Mutations in a minibinder against a Roadblock/LAMTOR2 domain-containing protein

The target was a Roadblock/LAMTOR2 domain-containing protein. Its site was a largely hydrophobic surface formed by helices and neighbouring strands, with polar residues around the rim. The binder was a helical protein of 64 residues. All structures and binding outcomes described here were computed, not measured.

Target sequence: MSPQTRSVENWTLQPLTDFVREASVRLVLVLTPSGQVLAQSGFSRAVDVMSAAALAAAIVATTGELARQLQQPPFAALSHQGPKHGFFLATFTSDRGTLAVLAVYDLDVSSLGLVQLFYEQLAADLKAASPKTTVPKQVLAADFERELTDSLNTLFGR

Starting binder: ESILEIFKEHFGDDEKMLEEFAEALENGNPKMAALYFILSIFKRNGDEEKAEAVEELIEKLESQ

The two are predicted to dock like this:
């Protein structure tokens, strides 16, 4: 079954398609901190996508609170490889605000290293392709998004 | 399999923590589910400092 890229935002289509191909992930989601899915690519049912997005948003929020409690720089990413699958969750700052990327992959065709490598390209491509908005960023929940973005960027790497 | 089943995989053989994760989801509490998930990840990654901080957050939330 071929991966499908779906997006409410056209500027995400090519970067996501490239990422799925290059990193061999089963699913990638681009989300807002509130859990709204802006784009997805890969094999998954709609109910699975909504559940994964809600959990990913909650993980993003709780890791942000964790970094604050530890008085540490924000966490850049969270990842783990289980027996058969891995996940990778990170955020980045764009002109649209903070965005999160969740990637889920099979260990028989991919790895954390491969996902991390192509995530850096994905994040750069999304930053470059995101449109300049005429809507001021202050209509977003900037306190939460900034704290979370700062937490994850510092943790993942500089 | 489903994406949620993939997330459960990351609890390994820690059946207690997996039960807490699943219960939180059944109760409509994704925040608690996320806390148990990241706790499992930090423990399995050997990050004791972050694991302890997550346990403290869980304690605070459960005391409310």
């Amino acid at each position: 079954m071929s991966p499908q890229t779906r997006s409410v935002e056209n500027w995400t289509l090519q970067p996501l398609t490239d990422f799925v191909r290059e990193a061999s992930v089963r699913l990638v989601l681009v989300l807002t901190p509130s859990g709204q899915v802006l784009a997805q690519s890969g094999f998954s049912r709609a109910v699975d996508v909504m559940s994964a997005a809600a959990l990913a948003a909650a993980i993003v929020a709780t890791t942000g609170e964790l970094a604050r409690q530890l008085q540490q720089p924000p966490f850049a990413a969270l990842s783990h490889q289980g027996p058969k699958h891995g996940f990778f969750l990170a955020t980045f700052t764009s002109d649209r605000g903070t965005l999160a990327v969740l990637a889920v992959y099979d260990l028989d065709v991919s790895s954390l290293g491969l996902v991390q490598l192509f995530y850096e390209q994905l994040a750069a491509d999304l930053k470059a392709a995101s449109p300049k908005t005429t809507v001021p960023k202050q209509v977003l929940a900037a306190d939460f998004e900034r704290e979370l973005t700062d937490s994850l960027n510092t943790l993942f790497g500089r | 399999e489903s994406i949620l089943e993939i997330f459960k995989e990351h609890f390994g053989d820690d059946e207690k923590m997996l039960e807490e994760f699943a219960e939180a989801l059944e109760n409509g509490n994704p925040k608690m589910a996320a806390l148990y998930f990241i706790l499992s990840i930090f423990k399995r990654n050997g990050d004791e400092e972050k694991a302890e901080a997550v346990e403290e957050l869980i304690e605070k939330l459960e005391s409310q």

Each variant was made from, and compared with, the best design up to that point, called the baseline. Mutations always refer to the binder.

1. I41H replaced a helix 3 isoleucine that lay against target L78, H80 and F87. The modelled interaction became far weaker. The binder took a different pose in which H41 had no consistent partner, suggesting that a polar ring was a poor substitute for aliphatic packing here.

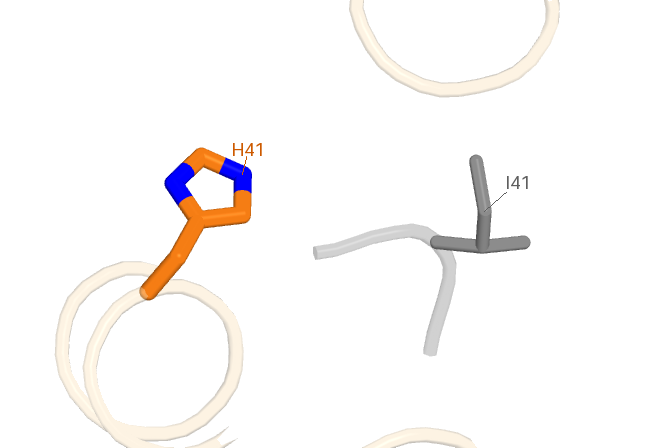
I41H, with the old binder laid onto the new pose and no target residue near enough to draw; close-ups show old side chains gray, new ones orange and target residues blue. Throughout, dashed lines are the polar contacts of just the one model drawn; a bond that most other predictions lack is treated as absent in the text.

2. E9D and A33G were made together. E9, in helix 1, hydrogen-bonded to the target's K84 backbone and to H85, while A33, in helix 3, had no regular contact. The variant was predicted to bind far worse, and could not be placed reliably. Aspartate may have been too short for those bonds, or glycine may have loosened the helix.

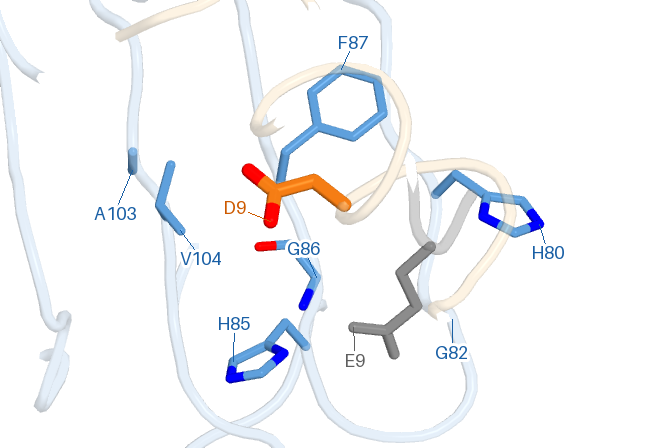
E9D, laid onto the earlier pose, near target G82, H85 and F87.

3. K31H changed a helix 3 lysine that grazed target A58 and T62. It was expected to hurt severely, leaving no dependable binding pose. The lysine's marginal contacts did not explain so large an effect.

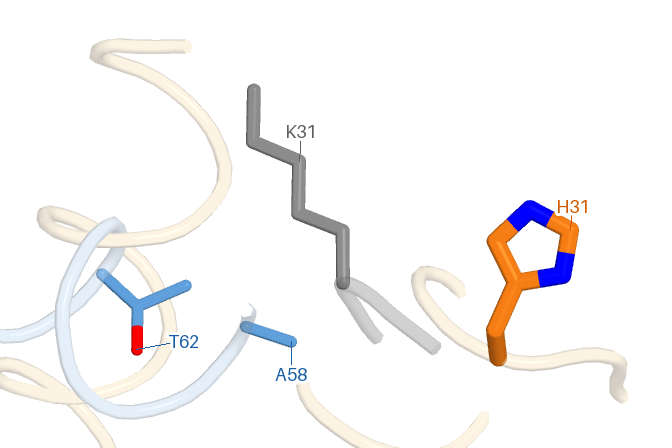
K31H, laid onto the earlier pose, near target A58 and T62.

4. V54T put a hydroxyl in place of a methyl group on a helix 4 residue resting against target L66. The modelled interaction grew stronger, and this variant became the baseline. T54 only brushed L66, while binder E49 gained contact with target L70 and binder I41 lost target F87. A small repositioning may have helped, but the contacts gave no clear cause.

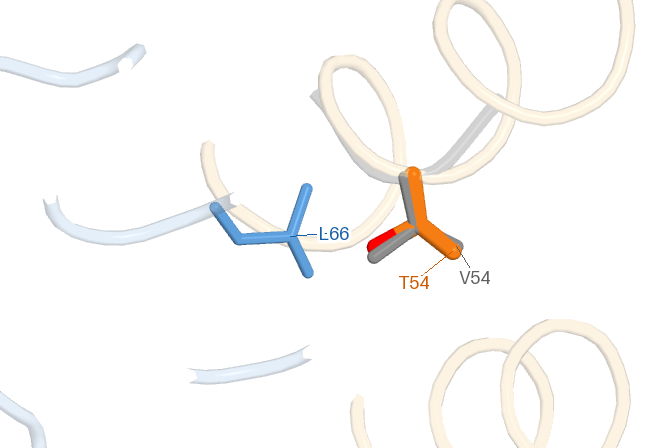
V54T beside target L66.

5. A34S and F42P both altered helix 3, where A34 sat against target A58 and I59, and F42 against target L66, F75 and L78. Predicted binding was far worse. S34 kept its neighbours and added a hydrogen bond to target T62, but P42 had no lasting contact. The pose shifted, and binder N45 lost its bond to the target's S79 backbone. Proline, which removes the aromatic ring and disrupts helices, was the likelier cause, though neither mutation was tested alone.

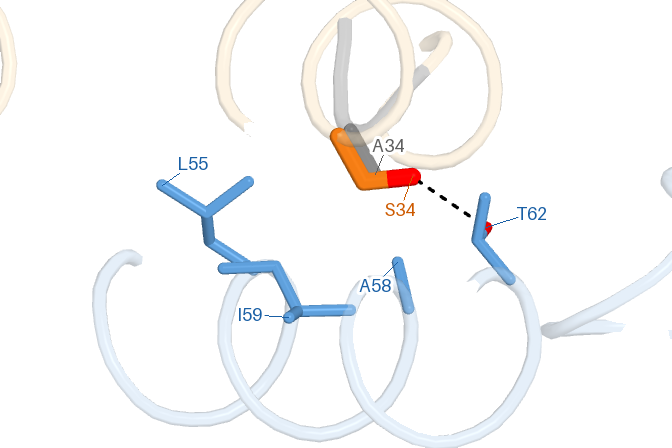
A34S among target L55, A58, I59 and T62.

6. P30A replaced a helix 3 proline in faint contact with target A54, L55 and A58. Predicted binding stayed about the same, so P30 was retained. A30 met target F156, and the proline ring itself appeared dispensable.

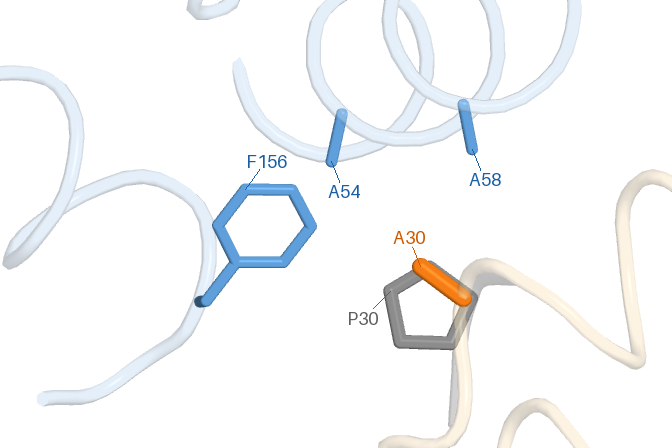
P30A near target A54, A58 and F156.

7. I38P was combined with E49D. I38, in helix 3, nestled against target I59, T63 and L78; E49, in helix 4, touched target L70 and hydrogen-bonded to Q72. The pair was expected to hurt greatly, and no trustworthy pose emerged. Proline probably distorted the helix at a central contact, although the shorter acid may also have contributed.

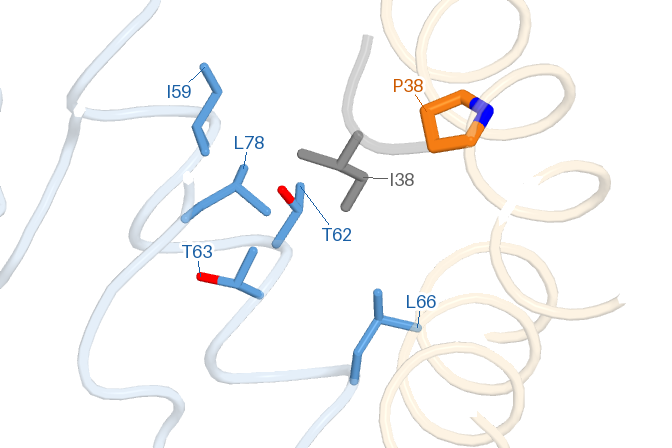
I38P, laid onto the earlier pose, near target I59, T63 and L78.

8. F37I exchanged a helix 3 ring lying on target I59 and F87 for a branched aliphatic group. The modelled interaction weakened sharply. I37 touched target L55 and I59 but not F87, and binder I38 and F42 also lost contacts. Hydrophobicity alone seemed insufficient: the ring's reach and flat shape probably mattered.

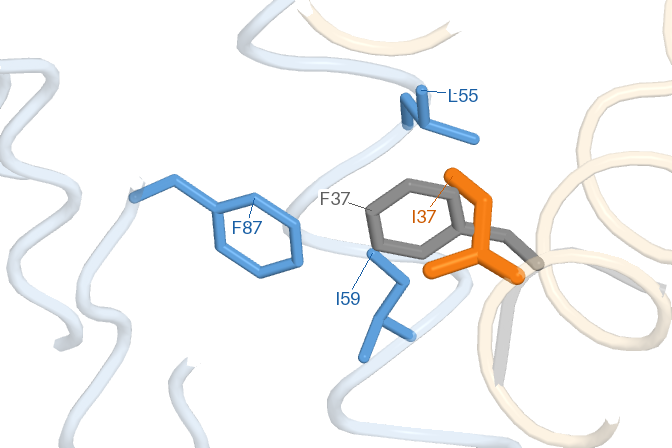
F37I with target L55, I59 and F87.

9. P30M returned to the proline skimming target A54, L55 and A58. This variant was predicted to bind better and was carried forward. M30 lightly touched target L55, A58 and F156. Binder I41 regained target F87 and binder R44 hydrogen-bonded to target H80, though some other contacts lapsed. Since alanine had been neutral, the gain plausibly came from methionine's long, flexible side chain rather than from removing proline.

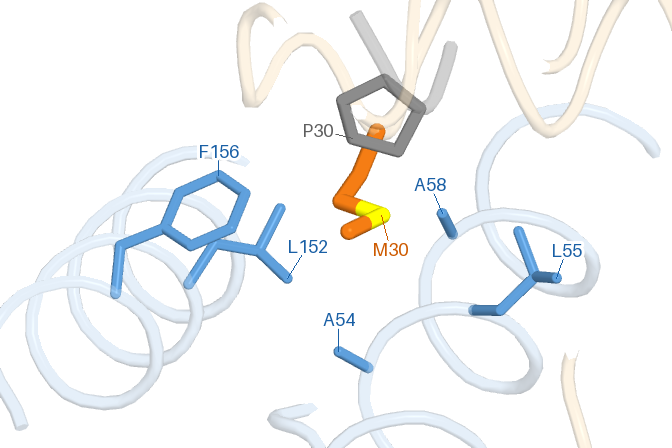
P30M near target L55, A58 and F156.

10. N45T altered the helix 3 asparagine that hydrogen-bonded to the target's S79 backbone. The modelled interaction was essentially unchanged, and N45 stayed. T45 lacked that bond and merely grazed target H80. New contacts, including a salt bridge between binder E1 and target R26, may have compensated.

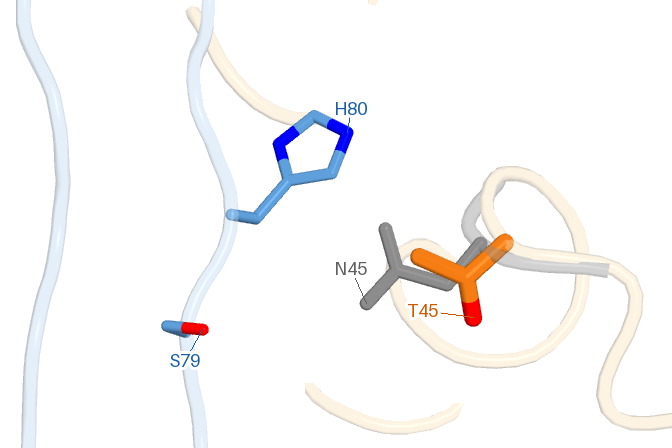
N45T near target S79 and H80.

11. L57V shortened a helix 4 leucine on the fringe of target E65 and Q69. It was expected neither to help nor to hurt, and was not adopted. V57 made similarly light contact with target L66 and Q69, consistent with a peripheral role.

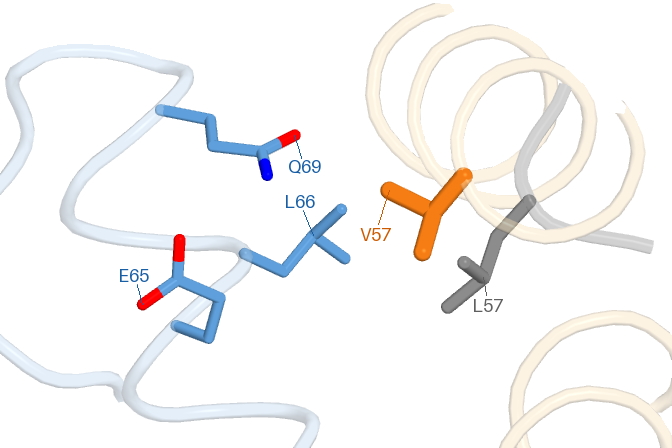
L57V near target E65, L66 and Q69.

12. L35I changed the branching of a helix 3 residue leaning on target T62. Predicted binding hardly moved, so the baseline stood. I35 touched T62 only lightly, but binder I38 picked up that contact, perhaps offsetting the loss.

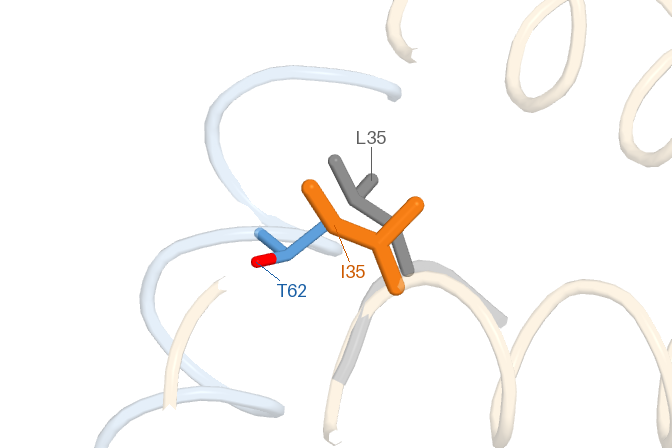
L35I beside target T62.

13. I3F and K31Y introduced aromatic rings in helices 1 and 3. I3 had contacted target F43, D48 and A52, while K31 just reached target T62. The modelled interaction strengthened, and both mutations entered the baseline. F3 lay against target D48, S51 and A52, and Y31 settled onto T62. Binder E1 formed a salt bridge with target R26, and binder E9 gained target G82 and K84. Broader packing may have helped, but neither mutation could be credited alone, and histidine's earlier result showed that not every ring suited position 31.

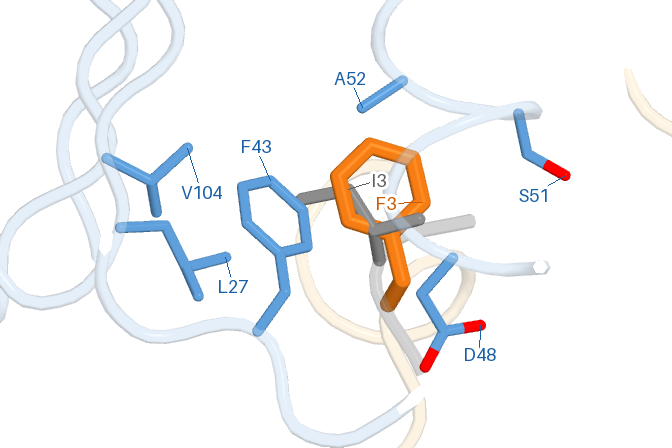
I3F near target F43, D48, S51 and A52.

14. K50Y replaced a helix 4 lysine resting on target F75. The variant was predicted to bind worse and was dropped. Y50 touched more of the target, spanning L66, A67, L70, Q72 and F75, yet the distant salt bridge from binder E1 to target R26 disappeared, as did binder I38's contact with target L78. The rigid ring may have displaced the binder.

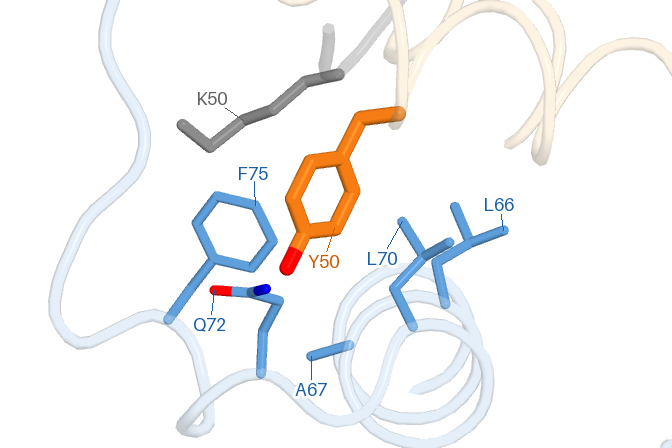
K50Y among target L66, L70, Q72 and F75.

15. L25K placed a charge in helix 2, at a leucine with no persistent target contact. The modelled interaction got weaker, and L25 was kept. K25 only skimmed target S51, which explained little; the leucine may have supported the binder's own fold.

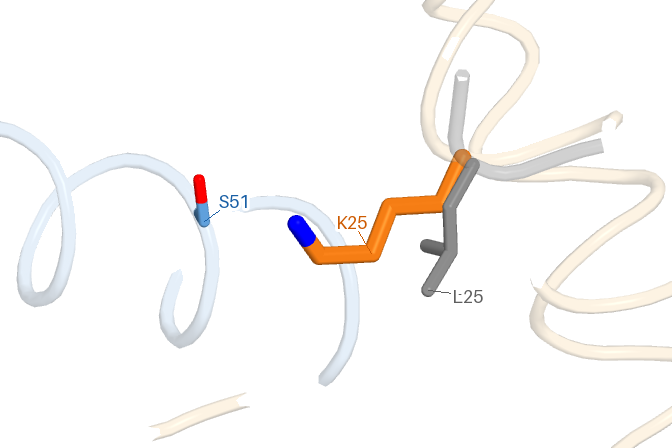
L25K near target S51.

16. K50R substituted arginine for the lysine lying on target F75. Predicted binding was comparable, and the baseline remained. R50 preserved that contact and hydrogen-bonded to target Q72. Together with the tyrosine result, this suggested that a long, flexible, positive side chain suited the position.

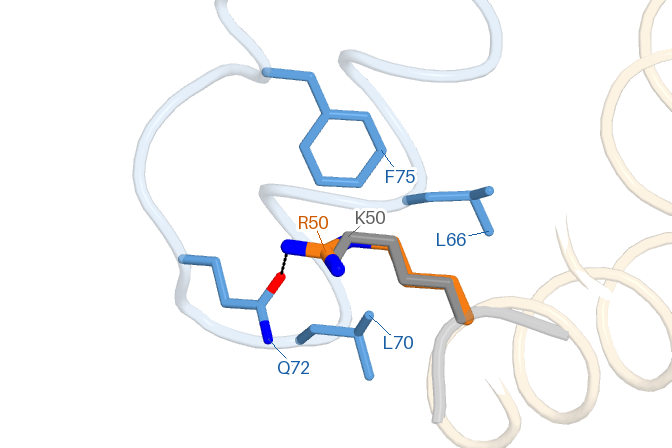
K50R near target L70, Q72 and F75.

The best design was the variant from step 13, carrying I3F, P30M, K31Y and V54T. It was predicted to bind far better than the starting binder, with a confidently modelled interface.

Final binder: ESFLEIFKEHFGDDEKMLEEFAEALENGNMYMAALYFILSIFKRNGDEEKAEATEELIEKLESQ

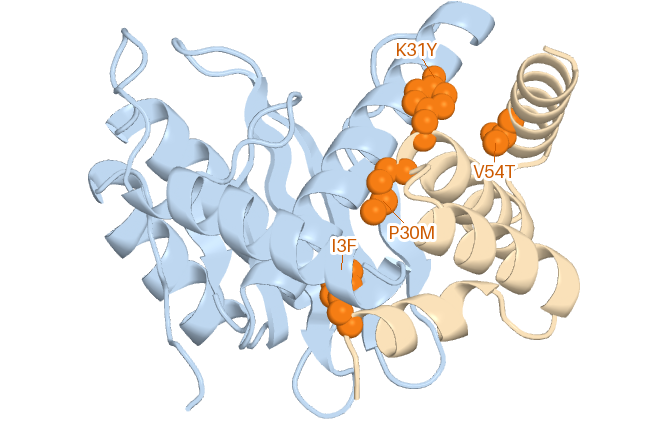
The final complex, with the target pale blue, the binder pale orange and side chains differing from the start as orange spheres.

For this target, the predictions favored an intact helix 3 presenting hydrophobic side chains: an aromatic at binder position 37 against target I59 and F87, and isoleucine at 41 against target L78, H80 and F87. Binder I38 and F42 extended this core toward target T63 and L66, while binder E9 and H10 hydrogen-bonded to the target's H80–H85 stretch. Those positions were changed only in pairs or not at all, so their individual needs were less certain.

Around the core, the models preferred methionine at binder position 30, threonine at 54, F3 together with Y31, and lysine or arginine at 50. Positions 35, 45 and 57 tolerated the modest substitutions tried. The predictions argued against proline within helix 3's contact face, histidine at 31 or 41, isoleucine at 37, tyrosine at 50, lysine at 25, and the E9D and A33G pair. Extra contacts at one position did not guarantee stronger predicted binding.